The target is dUTP diphosphatase from Clostridium.

Target sequence: MCRGFEIVNADHRTLPAEAVNLPIRGTRTSAGYDFVTTEDLVIEPQQKVKFKTDVKAYMKPDEVLLITVRSSMGIKNDLMISNTLGVIDSDFYENIDNDGNIVISLRNLKPAVESAGEFITVKDVEGKTHKILSMVDKTEANTIFIERGTRIAQGVFVKFLESDNCNTGNERVGGVGSSGK

Starting minibinder sequence: SDLDVILDLRLIASIIEPSEVEVDGLKVFFKKVGDIHKVFIITKDNKVLAKLSMTLDDDGDAEFRLEVVEPESDSDLEYYLNLIQEGAEIVAAR

This is the structural model for those sequences.
């Protein structure tokens, strides 16, 4: 098997295995594999949130998994991947730190705009009076709520090319363990 | 103006893990970000109608911000605050 998705081992995931949805394509001809949210997300204007997918991906060494927000989510909600495009290398799979658990970080591009406010008064259960700054904020509709289990992002496997004279850092230069030095 | 609402601030502040409950057909979502307790009121269509942001110190003094999308009147503010209190009671009883 050349490439695919697996459930992250129990030590490194948030969900029980039976609750993890492995990415699938929407149709036989679509290139993107859909990733779902593993928790409810509230993303305030200009803020970032991230979640573990509890999914790891394996692929050939000359392949990369590129992840972006699904077009319906990106266009409708002004969402993007925090670093523009998620880049998952083949050597991320089953690394000792996190088992290759893919993390998706989202940013809400909508502006944070405050309206005029006024103080209102409420009481607590001890009879103490508190002032609340009450704001009519039409941009509060700019906070995005995403329900757990939402198809939020898509991944595409791509072959990549190497530049000339590429030094992978696996070549030793006069170091220990090289008999040529 | 004075709203006819009573809030249990320590109860609301006791909710430190992300928590969600349905009250009167709306989602009431609790989330703590740093020292700030945030509560969101969300429709079934996932539209955010209101956000409460609160800090509470050891002396019981609170700083509040209530952000509401186009309230029709003070009764809408009272309604949202009562939803938050009811939601907190349900979450805390779990």
């Amino acid at each position: 098997m050349c490439r695919g998705f697996e459930i992250v081992n129990a030590d490194h995931r948030t969900l029980p295995a039976e609750a993890v949805n492995l990415p699938i394509r929407g149709t036989r001809t679509s290139a993107g594999y859909d990733f779902v949210t593993t928790e409810d997300l509230v993303i305030e204007p200009q803020q970032k949130v991230k979640f573990k997918t509890d999914v790891k991906a394996y692929m050939k060494p000359d392949e990369v998994l590129l992840i972006t927000v699904r077009s319906s989510m990106g266009i409708k909600n002004d969402l993007m991947i925090s670093n523009t495009l998620g880049v998952i290398d083949s050597d991320f799979y089953e690394n000792i730190d996190n088992d290759g658990n893919i993390v998706i970080s989202l940013r809400n591009l909508k502006p944070a705009v405050e309206s005029a406010g006024e103080f209102i008064t409420v009481k607590d259960v001890e009879g103490k009076t508190h002032k609340i700054l009450s704001m009519v904020d039409k941009t509060e509709a700019n906070t995005i709520f995403i329900e757990r289990g939402t198809r939020i992002a898509q991944g595409v496997f791509v072959k990549f090319l190497e530049s000339d004279n590429c030094n992978t850092g696996n070549e030793r230069v006069g170091g220990v363990g090289s008999s040529g030095k | 103006s004075d709203l006819d609402v009573i809030l249990d601030l320590r109860l609301i502040a006791s909710i430190i893990e992300p928590s969600e409950v349905e009250v009167d057909g709306l989602k009431v979502f609790f989330k703590k970000v740093g020292d700030i307790h945030k509560v969101f009121i969300i429709t079934k269509d996932n539209k955010v109608l209101a956000k409460l942001s609160m800090t509470l110190d050891d002396d019981g003094d609170a700083e509040f911000r209530l952000e509401v999308v186009e309230p029709e009147s003070d009764s809408d503010l009272e309604y949202y605050l009562n939803l938050i209190q009811e939601g907190a009671e349900i979450v805390a009883a779990r």

All structures and binding effects here are computed rather than measured, and they could be mistaken.

## Design 1: L9M, F29G, L66F

Q: In the starting binder, our first baseline, Leu9 rests on target Asp124 and His130, Phe29 covers target Asp40 and Val42, and Leu66 pairs its backbone with target Leu133 and Met135. Does predicted binding rise after L9M, F29G and L66F?

A: No, it falls sharply, and the binder cannot be placed reliably. Lost packing at 29 or crowding at 66 could be responsible, but the mutations cannot be separated.

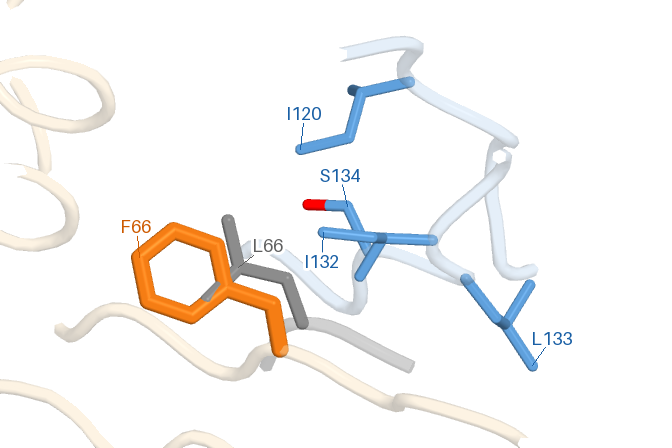
L66F beside target Ile120, Ile132, Leu133 and Ser134, with the old side chain gray, the new one orange and target residues blue. The close-ups each come from a single predicted structure, whose polar contacts are dashed; the discussion ignores those that don't recur across predictions.

## Design 2: F40Y

Q: Phe40, on the binder's fourth strand, lies against target Val42, Glu44 and Thr143. What is the verdict on F40Y?

A: Neutral in the prediction, so the baseline stays. Tyrosine keeps the packing on target Val42 and Thr143 and hydrogen-bonds to Glu44, while binder Lys31 loses its bond to the target backbone. Gain and loss may cancel.

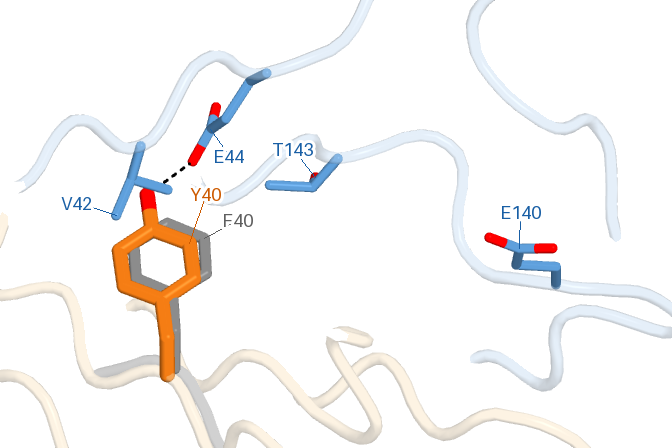
F40Y among target Val42, Glu44, Glu140 and Thr143.

## Design 3: L7E, E20M, F64R

Q: Binder Leu7 pairs its backbone with target Lys123 and Val125, Glu20 sits near target Asp40, and Phe64 leans on target His130 and Ile132. Do L7E, E20M and F64R strengthen or weaken the modelled complex?

A: They weaken it greatly, leaving no dependable binding arrangement. Replacing hydrophobic side chains with charges at 7 and 64 is a plausible cause, though neither mutation is tested alone.

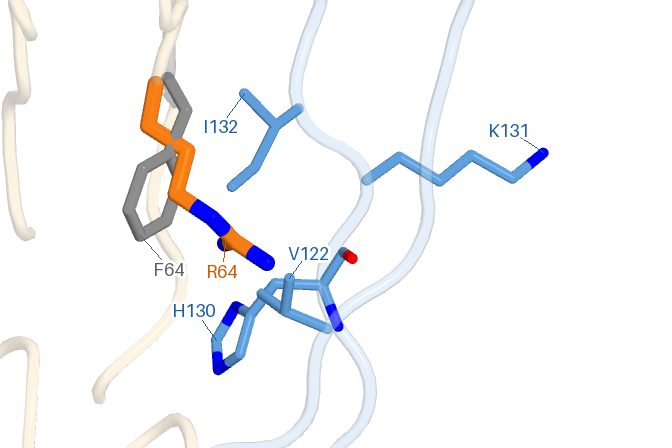
F64R, overlaid on the baseline pose, with target Val122, His130, Lys131 and Ile132.

## Design 4: K27E, N46H, L81S

Q: Binder Lys27 and Asn46 touch target Phe145, Lys27 forms a salt bridge with target Glu147, and Leu81, in the binder's second helix, meets target Ile132. Would adopting K27E, N46H and L81S improve our hit?

A: No, it is a large predicted setback. His46 hydrogen-bonds to target Glu147, but Glu27 loses the salt bridge and sits near target Asp40, while Ser81 makes no lasting contact. Charge repulsion and lost hydrophobic packing may both contribute.

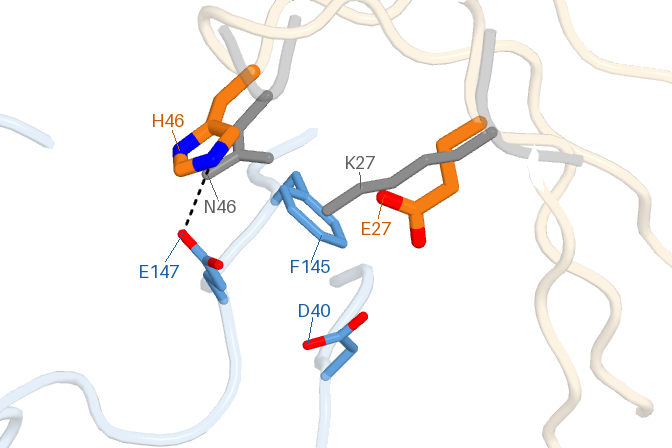
K27E and N46H near target Asp40, Phe145 and Glu147.

## Design 5: F64M

Q: Phe64, on the binder's sixth strand, presses against target His130 and Ile132 and pairs its backbone with target Leu133. Does predicted binding rise after F64M?

A: Yes, it rises, and this design becomes the baseline. Met64 has the same partners, so the contacts alone do not explain the gain. Perhaps a flexible hydrophobic chain fits here more comfortably than a rigid ring.

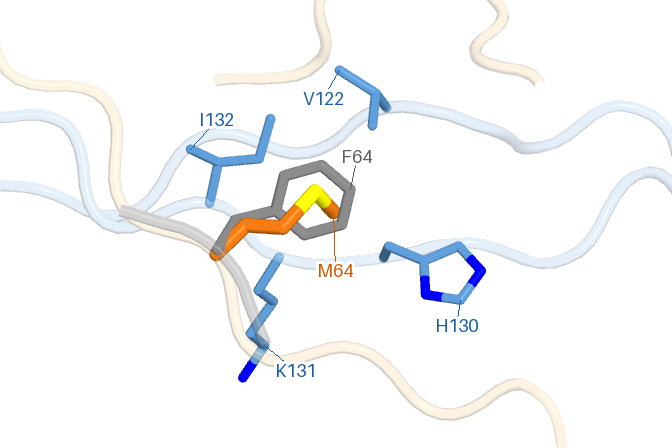
F64M against target Val122, His130, Lys131 and Ile132.

## Design 6: F29K

Q: Phe29, on the binder's third strand, covers target Asp40 and Val42. What is the verdict on F29K?

A: Strongly detrimental to predicted binding. Lys29 forms a salt bridge with target Asp40 and reaches Phe145, but leaves Val42, and binder Lys31 loses its hydrogen bond there too. A charge pair apparently cannot replace the ring's broad hydrophobic surface.

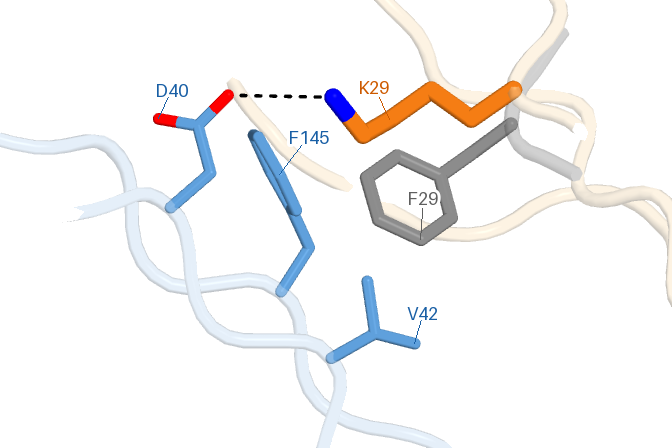
F29K with target Asp40, Val42 and Phe145.

## Design 7: F29Q

Q: Suppose the same binder ring over target Asp40 and Val42 gives way to an uncharged polar chain. Does F29Q strengthen or weaken the modelled complex?

A: It weakens it greatly. Gln29 finds no stable partner, and binder Lys27 loses hold of target Phe145 and Glu147. Since lysine and glutamine both fare badly, losing the ring is probably the shared problem.

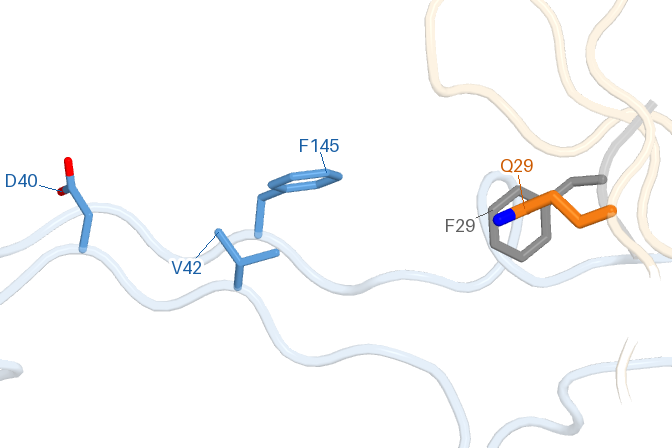
F29Q with target Asp40, Val42 and Phe145.

## Design 8: M64W

Q: Binder Met64 touches target His130 and Ile132 and bonds to the backbone of target Leu133. Would swapping the baseline for M64W improve our hit?

A: No, a large setback is predicted. Trp64 keeps only the contact with target Ile132, which binder Leu81 now loses. The bulky indole probably pries the paired strands apart, consistent with methionine outranking phenylalanine here.

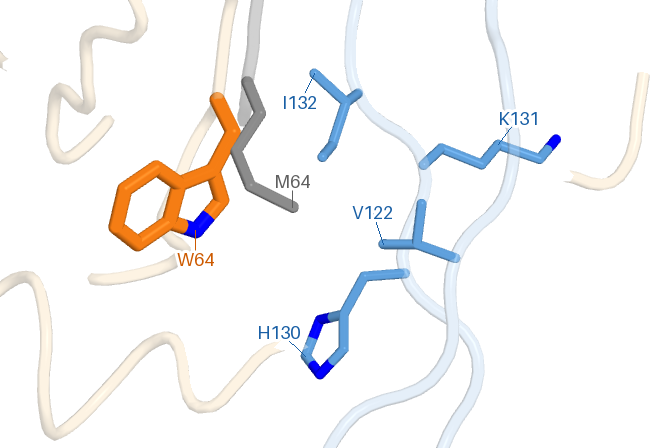
M64W beside target Val122, His130, Lys131 and Ile132.

## Design 9: L7N

Q: Leu7, on the binder's first strand, makes backbone hydrogen bonds with target Lys123 and Val125. Does predicted binding rise after L7N?

A: No, it falls. Asn7 keeps those bonds, but binder Val5 loses its own to target Lys123. Asparagine is a poorer strand former than leucine and may loosen this segment: a side chain can matter even where the backbone makes the contacts.

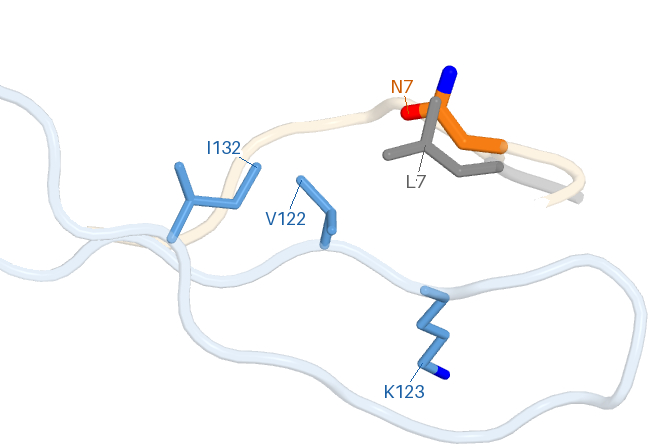
L7N near target Val122, Lys123 and Ile132.

## Design 10: K51Y

Q: Lys51, on the binder's fifth strand, forms salt bridges with target Glu44 and Glu140. What is the verdict on K51Y?

A: Detrimental, by prediction. Tyr51 touches and hydrogen-bonds to target Glu44, but the salt bridges are gone. A positive charge likely suits the space between these acidic side chains better than a neutral ring does.

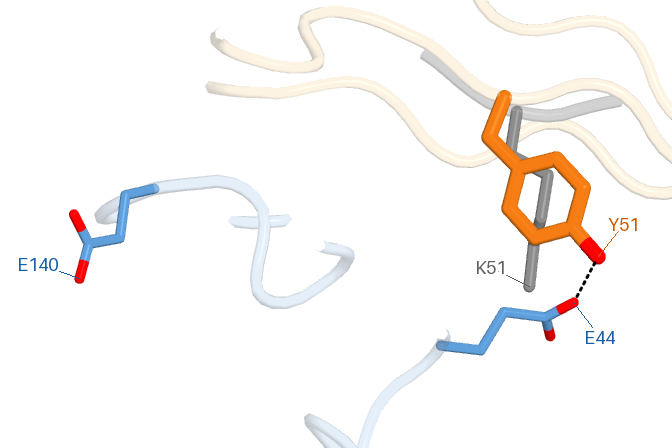
K51Y with target Glu44 and Glu140.

## Design 11: F40T

Q: Binder Phe40 spans target Val42, Glu44 and Thr143. Does F40T strengthen or weaken the modelled complex?

A: It weakens it severely. Thr40 has no consistent contact, and binder Lys27 comes away from target Phe145 and Glu147. Threonine suits strands but seems too short to cross a gap that phenylalanine and tyrosine both fill.

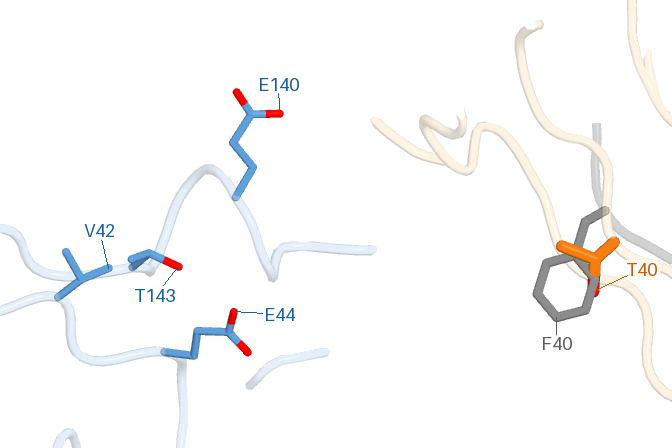
F40T with target Val42, Glu44, Glu140 and Thr143.

## Design 12: E20R

Q: Glu20, on the binder's second strand, lies close to target Asp40. Would swapping the baseline for E20R improve our hit?

A: Yes, it is a predicted improvement, and E20R joins F64M in the baseline. Arg20 forms salt bridges with target Asp40 and Glu147 and lies against Phe145. Turning repulsion into attraction probably outweighs the contacts lost by binder Lys27 and Lys31.

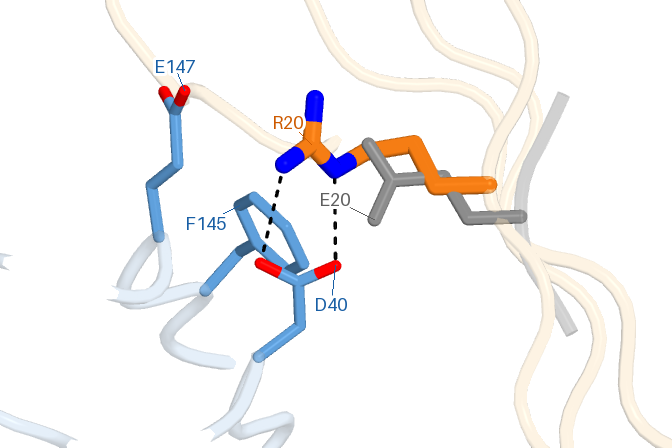
E20R among target Asp40, Phe145 and Glu147.

## Design 13: D8F

Q: Asp8, in the loop after the binder's first strand, touches target Val125. Does predicted binding rise after D8F?

A: No, it drops steeply. Phe8 makes no stable contact and the binder shifts, its first residues losing contacts with target Ile120 and Thr121. Aspartate may help shape the turn into the first helix, as it often does at helix starts.

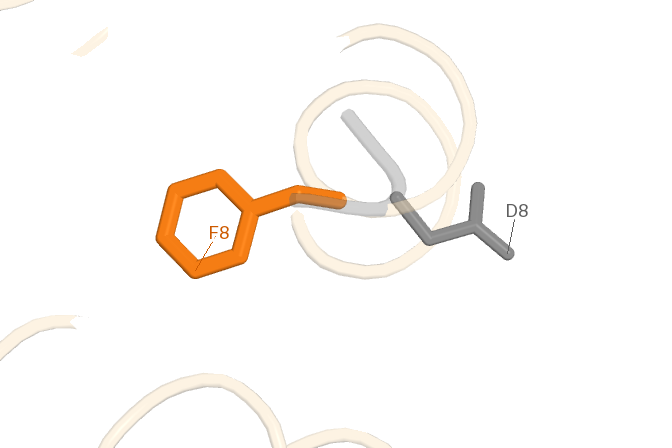
D8F, with the baseline binder overlaid on the variant's pose and no target residue near enough to draw.

## Design 14: N46H, L77A, L81P

Q: Binder Asn46 touches target Phe145, while Leu77 and Leu81 in the binder's second helix meet target Ile120 and Ile132, respectively. What is the verdict on N46H, L77A and L81P?

A: Highly detrimental in the prediction, with no trustworthy placement of the binder. Proline may break the helix and alanine removes hydrophobic bulk, but the loss cannot be assigned to any one mutation.

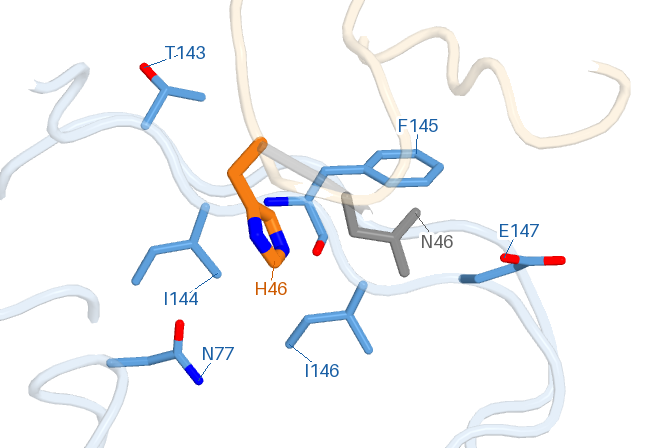
N46H, overlaid on the baseline pose, near target Thr143, Ile144, Phe145 and Glu147.

## Design 15: D8V

Q: Binder Asp8 still rests against target Val125. Does D8V strengthen or weaken the modelled complex?

A: It weakens it. Val8 does not stay on the target, and the binder's first residues again lose contacts with target Ile120 and Thr121, despite a new salt bridge from binder Arg10 to target Asp124. Both hydrophobic replacements lose ground, which supports a structural role for aspartate.

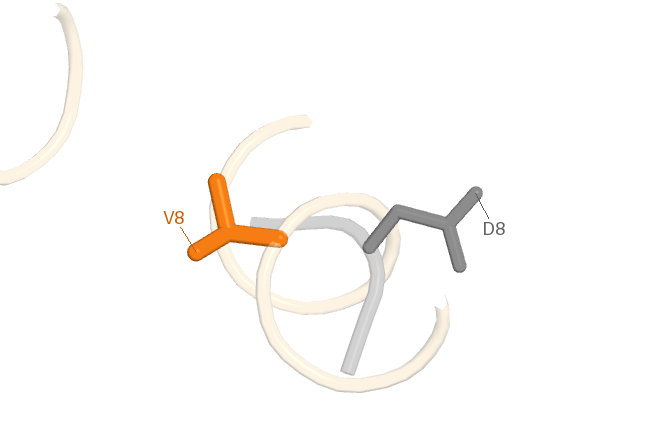
D8V, with the baseline binder overlaid on the variant's pose and no target residue within drawing range.

## Design 16: L7M, F40L, E70Q

Q: Binder Leu7 pairs with target Lys123 and Val125, Phe40 covers target Val42, Glu44 and Thr143, and Glu70 only grazes target Lys138. Would adopting L7M, F40L and E70Q improve our hit?

A: No, it is a predicted setback. Met7 adds contact with target Val122, and Gln70 hydrogen-bonds to the target backbone at Asp137 and Lys138, but Leu40 reaches only target Val42. Losing the ring may outweigh the additions, as F40T suggests, although this design does not isolate it.

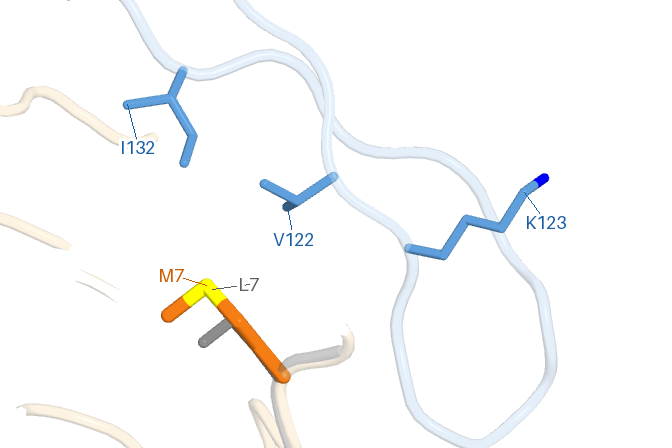
L7M near target Val122, Lys123 and Ile132.

## Design 17: F40Y, E67S, P71K

Q: Binder Phe40 sits on target Val42, Glu44 and Thr143, Glu67 on target Met135, and Pro71 on target Val136. Does predicted binding rise after F40Y, E67S and P71K?

A: Yes, it rises, and all three are kept. Tyr40 hydrogen-bonds to target Glu44, Ser67 does so to target Glu140, and Lys71 stays on target Val136, though binder Arg20 loses its salt bridge with target Glu147. F40Y alone is neutral on the starting binder, so the gain may come from the other mutations or the combination, perhaps by making the binder less negative near an acidic surface.

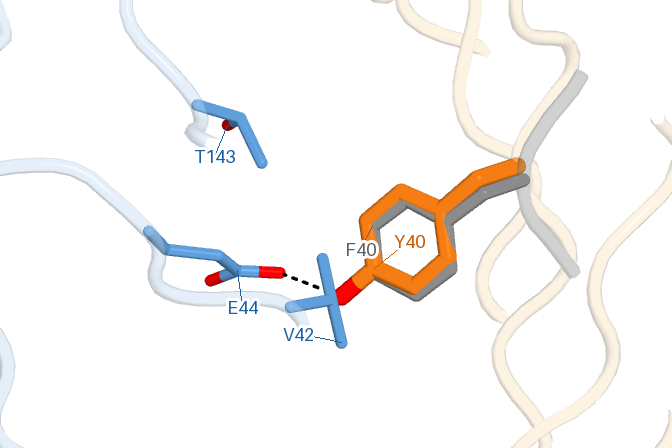
F40Y against target Val42, Glu44 and Thr143.

## What this target wants

Design 17 is the best overall. It carries E20R, F40Y, F64M, E67S and P71K, and is predicted to bind far better than the start.

Final sequence: SDLDVILDLRLIASIIEPSRVEVDGLKVFFKKVGDIHKVYIITKDNKVLAKLSMTLDDDGDAEMRLSVVEKESDSDLEYYLNLIQEGAEIVAAR

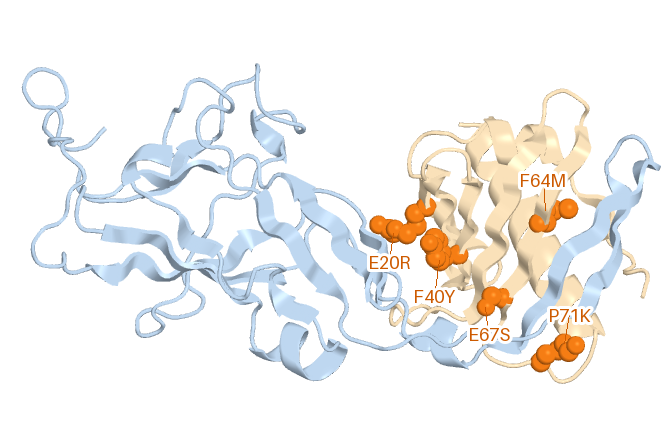
The final complex, with the target pale blue, the binder pale orange and side chains that differ from the start as orange spheres.

The predictions favor a binder that pairs backbones with the target's strands: binder positions 1 to 7 along target Thr121 to Val125, and 64 to 68 along target Leu133 to Asp137. Around this pairing they favor leucine at binder position 7, aspartate at 8, and a flexible, medium-sized hydrophobic chain at 64. Binder Leu77 and Leu81 seem worth keeping against target Ile120 and Ile132, though they are changed only in combinations.

On the patch around target Val42, the predictions favor aromatic rings, with phenylalanine at binder position 29 and phenylalanine or tyrosine at 40. The surrounding acids are best met by positive charges: binder Arg20 for target Asp40, Lys51 for target Glu44 and Glu140, and probably Lys27 for target Glu147. Binder Ser67 and Lys71 are supported only as part of a group.

The predictions disfavor removing either ring, putting tryptophan at 64, making position 8 hydrophobic, and facing the target's acids with more acid. A new hydrogen bond or salt bridge is not enough to justify a mutation, since what the old side chain provides may matter more.